Reshaping a nanobody against a DUF3297 family protein

The starting design was a nanobody of 118 residues, modelled with all three CDR loops and part of its framework against a DUF3297 family protein from Oxalobacteraceae, possibly a single domain of it. Every structure and outcome here came from computation, not measurement.

Target: MNDTTHRPLFPDRLSIDPRSPYYNAAIFEHDVGIKLNDKERSDVEEYCISEGWVRVPAGKALDRKGNPLLMKVKGKVEPYYR

Starting nanobody: QVKLEESGGGLVQAGGSLRLSCAASGRTFSTYFMGWFRQTPGKERELVAAIDGDGDDIHYADSVKGRFTISRDNAKSTVYLQMNSLKPEDTAVYYCAAFDSERYEDYWGPGTQVTVSS

A model of the two together, with the target as the first chain:
Amino acid sequence: MNDTTHRPLFPDRLSIDPRSPYYNAAIFEHDVGIKLNDKERSDVEEYCISEGWVRVPAGKALDRKGNPLLMKVKGKVEPYYR
Amino acid sequence: QVKLEESGGGLVQAGGSLRLSCAASGRTFSTYFMGWFRQTPGKERELVAAIDGDGDDIHYADSVKGRFTISRDNAKSTVYLQMNSLKPEDTAVYYCAAFDSERYEDYWGPGTQVTVSS
């Protein structure tokens, strides 16, 4: 249980993109960390715990719109508050 | 630290097909995101297709959806681009790329020319 007295519980899926249906502003008022397979990752833009993946930039690659190309890395996902 | 080499390019009539191959040598192939990009003179390299390490996450440029298929064979350390229904606007140098998601390293092949004639 991710319960602190003033911090929201982490949802199954979360995105840093404000236009995403998985964005949650209340969570991002706090310092959020993500572990994948027990290893900290600082490049995570979206996660899903139940499906077991994070989305991260694929190196320096850009999509056709000039945004970072995001690809999934599979594993055990653990969000936490620092 | 990974070396990439494309093959399968050439001249083809519009409506035809080509299959590009990209052989990778070096470290663990299955951990890399792989991609195909293309470039025409005077323009920036643009994404054509990308595939994750196990083949479950696949992206295509809108202009190639339904015509091109990216795939990979991790046992052979090879990524493919099947190009069907080719159009003159597909004419470009096609580059294979590998992206190390943990080290933020990009590796590129020397490219292979694809020319689609009317």

Residues are numbered sequentially along each chain, without an antibody scheme. The binder's Phe33 lay on the target's strands around Val56, Met71 and Val73, while acidic CDR2 residues met target Lys74. CDR3 reached the target's loops at Arg41, Asp43 and Ala58 to Ala61, and the framework met target Arg64. Each candidate carried replacements in the template, the best binder so far.

The first candidate combined F33W in CDR1 with A50I in CDR2. Phe33 had packed on target Val56, Ala58 and Met71 to Val73, and Ala50 on Met71. Predicted binding was severely impaired, and no reliable pose emerged. Enlarging two residues that shared target Met71 may have crowded the site.

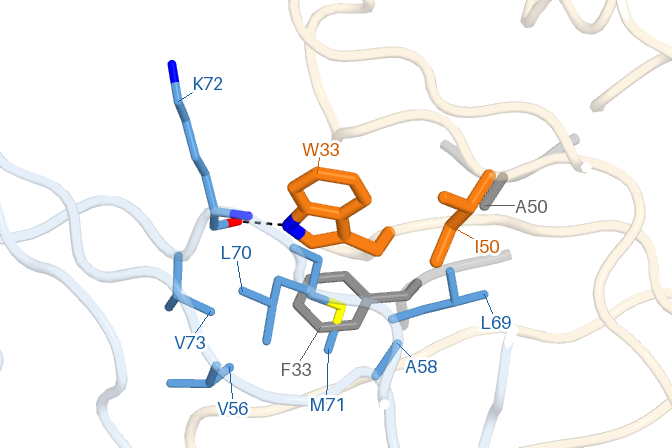
F33W and A50I near target Val56, Ala58 and Met71, with old side chains gray, new ones orange and target residues blue. Each close-up shows one of several predicted models, with close polar atoms joined by dashes; the discussion ignores those that don't recur across predictions.

Next, A50I was paired with D52N in CDR2, where Asp52 had only grazed target Met71 and Lys72. With both in place, the binder was predicted to outbind the template, and it took over that role. Ile50 packed on target Met71, and Asn52 hydrogen-bonded to the backbone of Lys72, plausibly because an amide can donate a bond where a carboxylate cannot. Target Arg64 also switched its salt bridge from binder Glu46 to Asp62. Neither replacement could be credited alone.

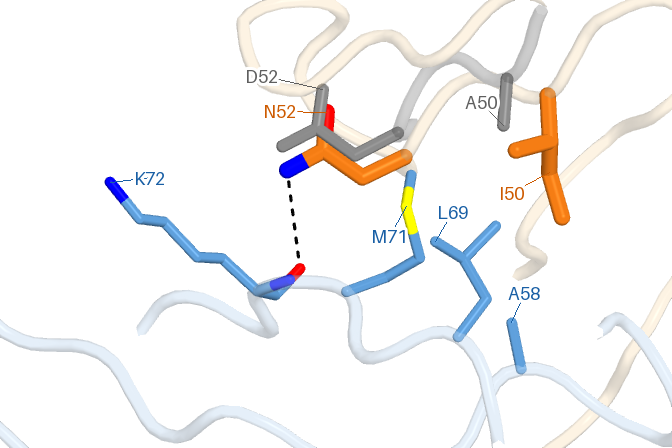
A50I and D52N beside target Met71 and Lys72.

F33E and D106W followed. Phe33 had covered the target's hydrophobic strand residues, while Asp106 in CDR3 had brushed target Gly59 and Lys60. Computed affinity fell steeply, and the binder could not be placed with confidence. Burying a charge against valine and methionine was a likely cost, though the tryptophan may have contributed.

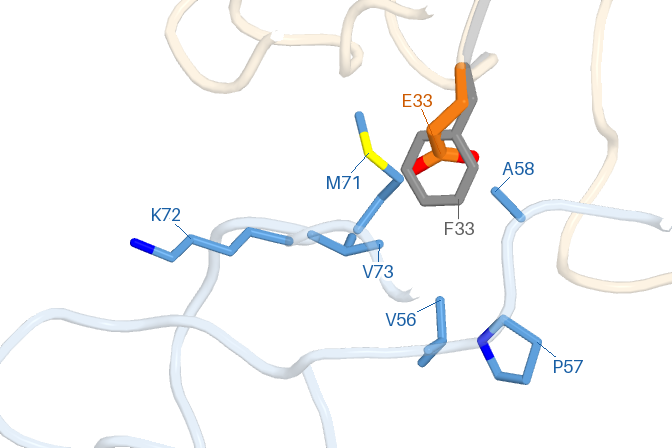
F33E, overlaid on the earlier pose, near target Val56, Met71 and Val73.

Another candidate joined F33Y to E102Y in CDR3, where Glu102 had formed a salt bridge with target Lys39. In the model it engaged the target far less strongly than the template did, with no dependable pose. Either a hydroxyl in the hydrophobic patch or the missing charge pair could have been responsible.

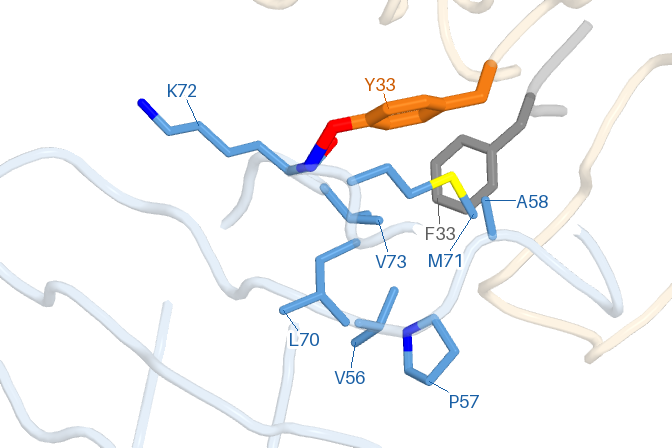
F33Y near target Val56, Ala58, Met71 and Val73.

I50W and D57Y both fell in CDR2. Ile50 had touched target Met71, and Asp57 had packed on Met71 and Lys72 while hydrogen-bonding to the latter's backbone. This binder was predicted to underperform the template badly. Its placement was uncertain, perhaps because two large rings could not fit against the strand.

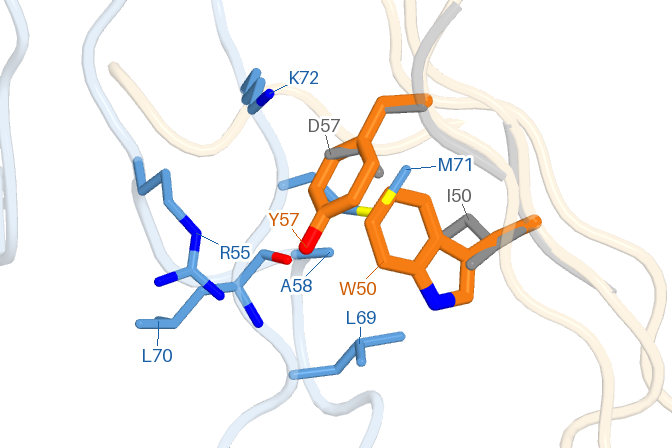
I50W and D57Y, overlaid on the earlier pose, by target Met71 and Lys72.

D57N changed the same aspartate, together with F99Y in CDR3, where Phe99 had rested on target Gly59. The modelled complex showed essentially unchanged binding, so the template stayed. Asn57 preserved the packing and backbone bond, suggesting that charge was dispensable there. Tyr99 added contact with target Ala58, without net benefit in this pairing.

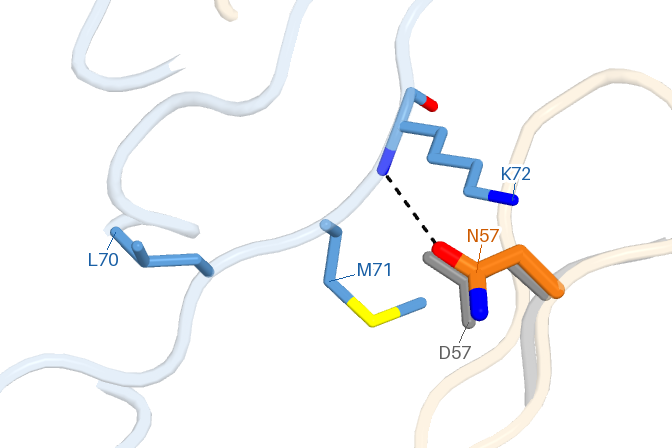
D57N beside target Leu70, Met71 and Lys72.

D57W and E102W replaced the aspartate bonded to target Lys72 and the glutamate paired with target Lys39. Predicted binding was greatly impaired, leaving no trustworthy pose. Bulky rings had displaced two polar contacts, and their effects could not be separated.

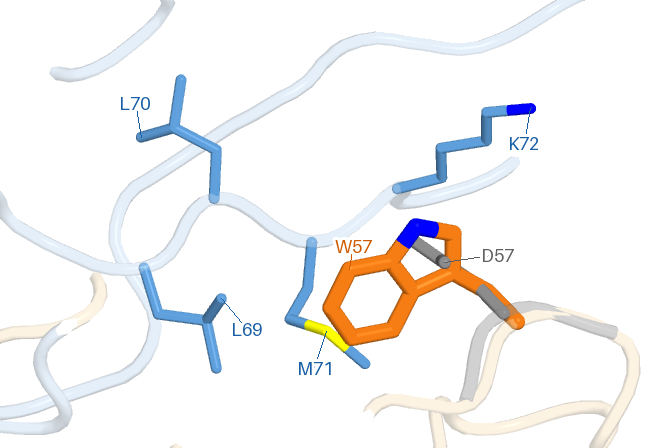
D57W, overlaid on the earlier pose, near target Met71 and Lys72.

N52L alone changed the asparagine bonded to the backbone of target Lys72. The binder was predicted to underperform the template. It adopted a different pose, with Leu52 just brushing target Arg64. Leucine is similar in size but cannot hydrogen-bond through its side chain, so the amide probably helped fix the orientation.

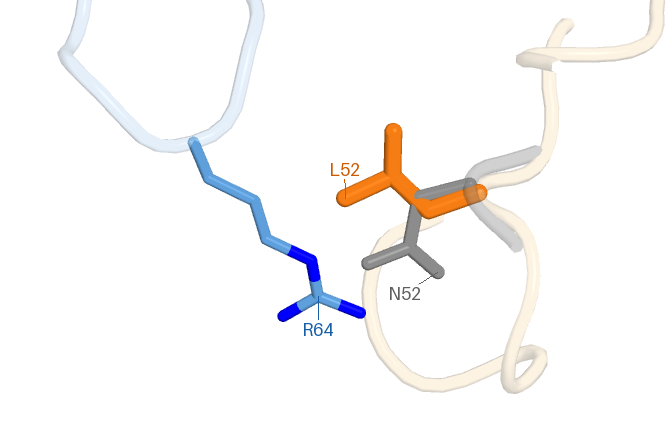
N52L near target Arg64, with the old binder overlaid on the new pose.

D56S altered the CDR2 aspartate that formed a salt bridge with target Lys74. Computed affinity dropped. Ser56 found no stable partner, the pose shifted, and binder Tyr104 lost its contact with target Asp43. The charge pair seemed to steady the interface well beyond its own loop.

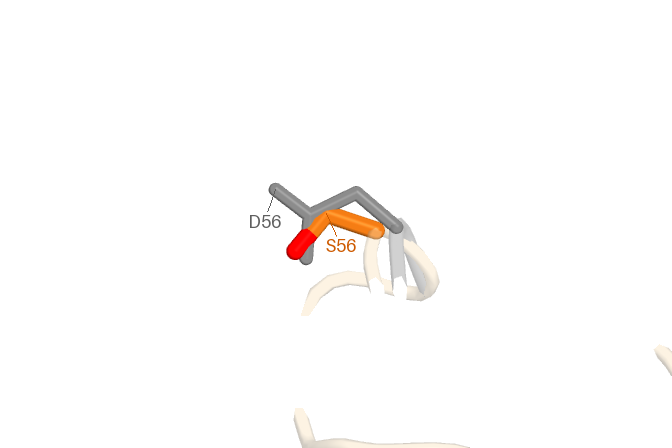
D56S, with the old binder overlaid on the new pose and no target residue close enough to draw.

N52S returned to the residue bonded to target Lys72. This variant was expected to engage the target much less strongly than the template did, and no convincing pose was found. Serine is polar but may have been too short to reach the backbone. The contacts did not explain why it fared worse than leucine.

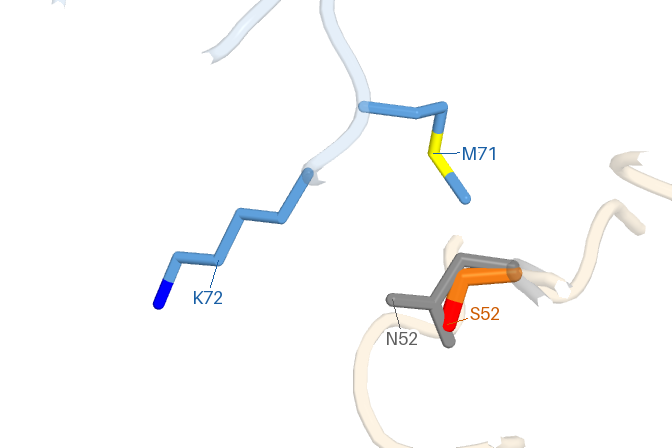
N52S, overlaid on the earlier pose, beside target Met71 and Lys72.

D56Y came with S101A in CDR3. Asp56 had paired with target Lys74, and Ser101 had hydrogen-bonded to target Arg41. The candidate fell far behind the template in predicted binding and lacked a reliable pose. Losing the salt bridge was a plausible cause, given D56S, although alanine's share remained unknown.

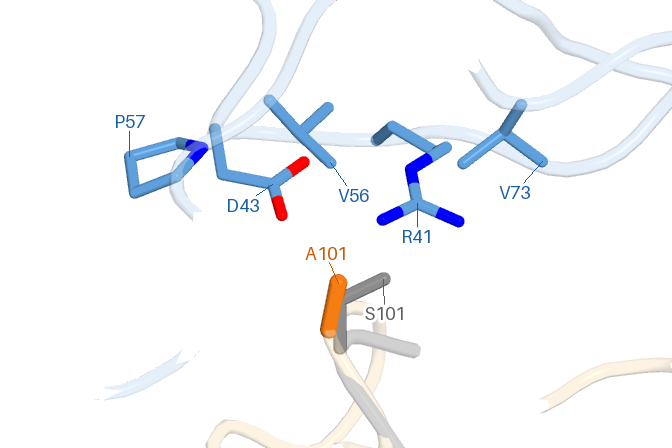
S101A, overlaid on the earlier pose, near target Arg41, Asp43 and Val73.

N52W and S101E changed the residues hydrogen-bonded to target Lys72 and Arg41, respectively. The modelled complex showed impaired binding. In a different pose, Trp52 packed on target Arg64, while Glu101 formed a salt bridge with it but sat against the like-charged target Asp63. These contacts apparently did not make up for the original arrangement.

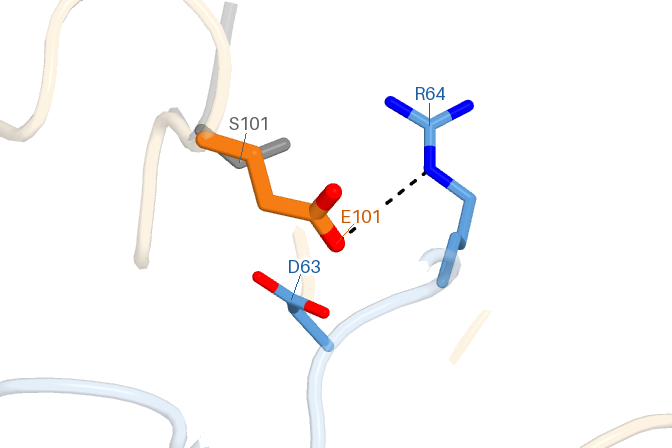
S101E near target Asp63 and Arg64, with the old binder overlaid on the new pose.

S101V was then tried alone on the serine bonded to target Arg41. Predicted binding improved, and this candidate became the template. Val101 held Arg41 through a backbone hydrogen bond and packed on target Val73, while binder Phe33 regained contact with target Lys72. A small branched side chain probably extended the hydrophobic patch, and the hydroxyl appeared unnecessary.

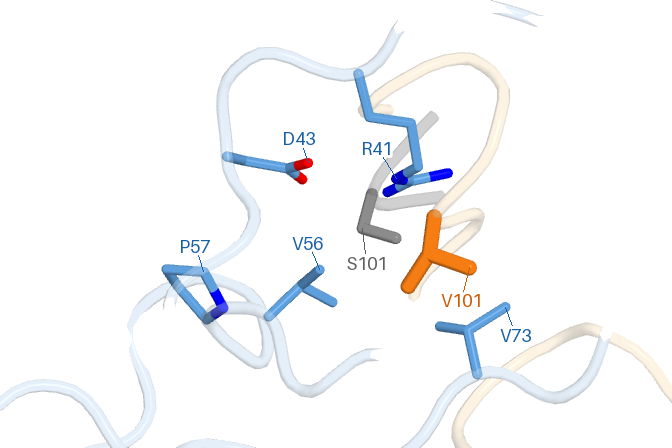
S101V among target Arg41, Val56 and Val73.

F99Y returned by itself, again changing the ring on target Gly59. The binder was predicted to outbind the template, and the replacement was carried forward. Tyr99 packed on target Ala58 as well as Gly59, binder Phe37 and Leu47 reached target Ala61, and binder Tyr104 reached target Arg41. The longer side chain may have seated the loop more snugly. The earlier neutral result could have reflected either D57N or the absence of Val101.

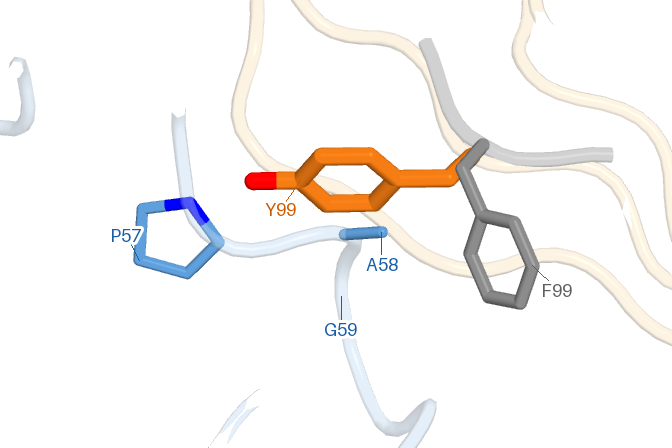
F99Y beside target Pro57, Ala58 and Gly59.

D54I and D56G replaced both CDR2 aspartates that formed salt bridges with target Lys74. Computed affinity fell sharply. Ile54 still packed on the lysine, but Gly56 made no lasting contact, and binder Phe33 and Asp57 lost their packing on target Lys72. Leaving Lys74 without an acidic partner probably loosened this edge.

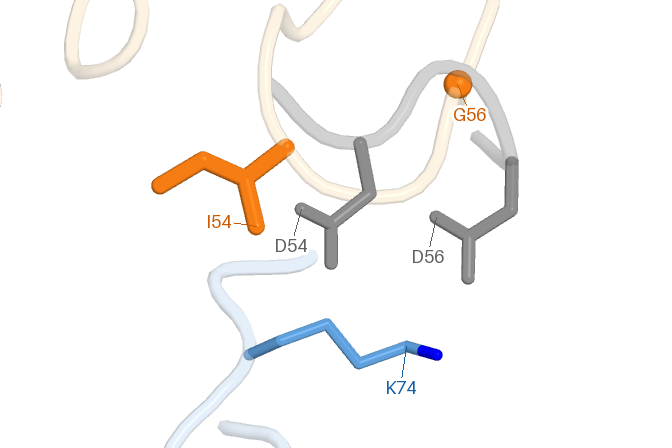
D54I and D56G near target Lys74.

F33G and V101G removed the ring on the target's hydrophobic patch and the valine that shared target Val73 with it. In the model, the variant engaged the target far more weakly than the template did, with no credible pose. Two glycines likely left the patch uncovered and the loops more flexible.

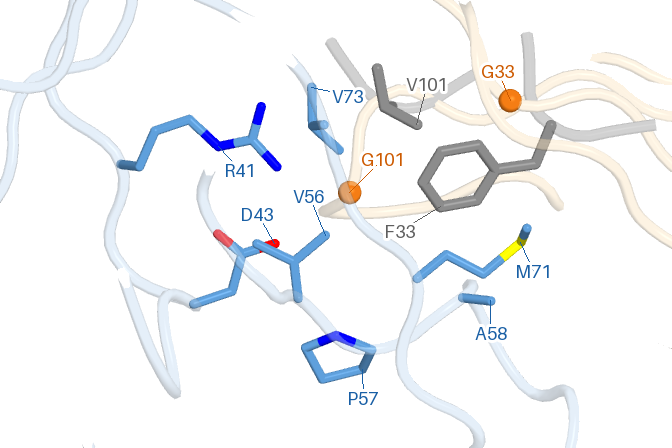
F33G and V101G near target Arg41, Val56, Met71 and Val73.

D54A was combined with D106T. Asp54 had packed on and paired with target Lys74, and Asp106 had packed on target Lys60. This binder outperformed the template in predicted binding and replaced it. Ala54 hardly touched Lys74, suggesting that Asp56 sufficed as its partner. Thr106 stayed on Lys60, now joined by binder Phe37 and Trp108. Closer packing there may have helped, though neither replacement was tested alone.

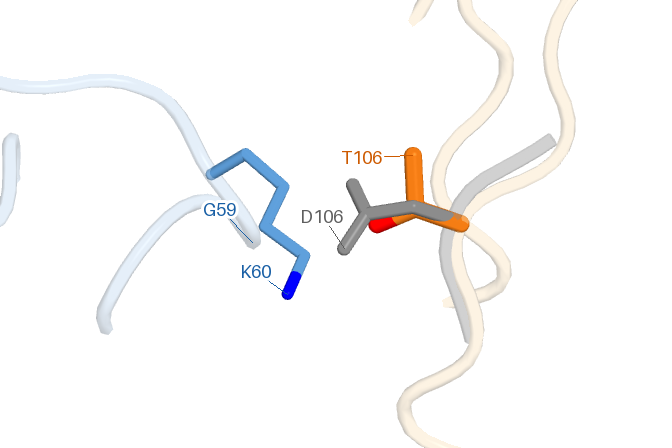
D106T beside target Gly59 and Lys60.

That template was the best design overall, carrying A50I, D52N, D54A, F99Y, S101V and D106T. Its interface was modelled with confidence, and its predicted binding was far better than the starting design's.

Final nanobody: QVKLEESGGGLVQAGGSLRLSCAASGRTFSTYFMGWFRQTPGKERELVAIINGAGDDIHYADSVKGRFTISRDNAKSTVYLQMNSLKPEDTAVYYCAAYDVERYETYWGPGTQVTVSS

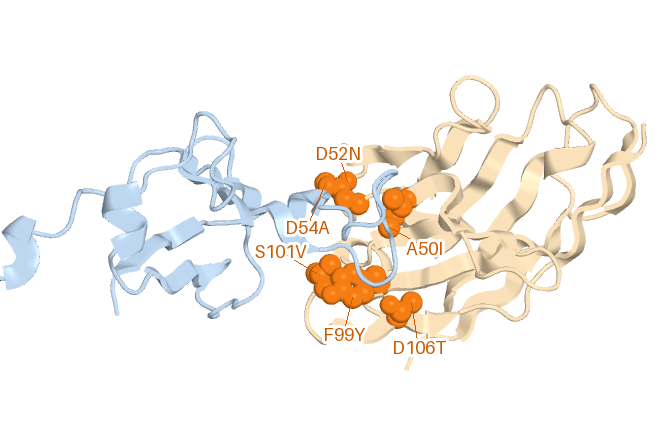
The whole final complex, with the target pale blue, the binder pale orange and side chains that differ from the start as orange spheres.

The predictions favored a closely fitted hydrophobic center, with binder Phe33, Ile50 and Val101 covering target Val56, Met71 and Val73. Around it, they favored asparagine at binder position 52 and aspartate, or perhaps asparagine, at 57 for the backbone of target Lys72, plus an acid at 56 for target Lys74. Position 54 did not need its charge while Asp56 remained. Along the target's loop from Ala58 to Ala61, the preferred binder offered Tyr99 and Thr106, supported by framework Phe37, Leu47 and Trp108.

The predictions argued against giving up Asn52 or Asp56. Every candidate that changed Phe33, placed a large ring at 50 or 57, or traded Glu102 for an aromatic also fared much worse, though always with a second replacement present. On this surface, modest changes in shape and hydrogen bonding were favored over large additions of bulk.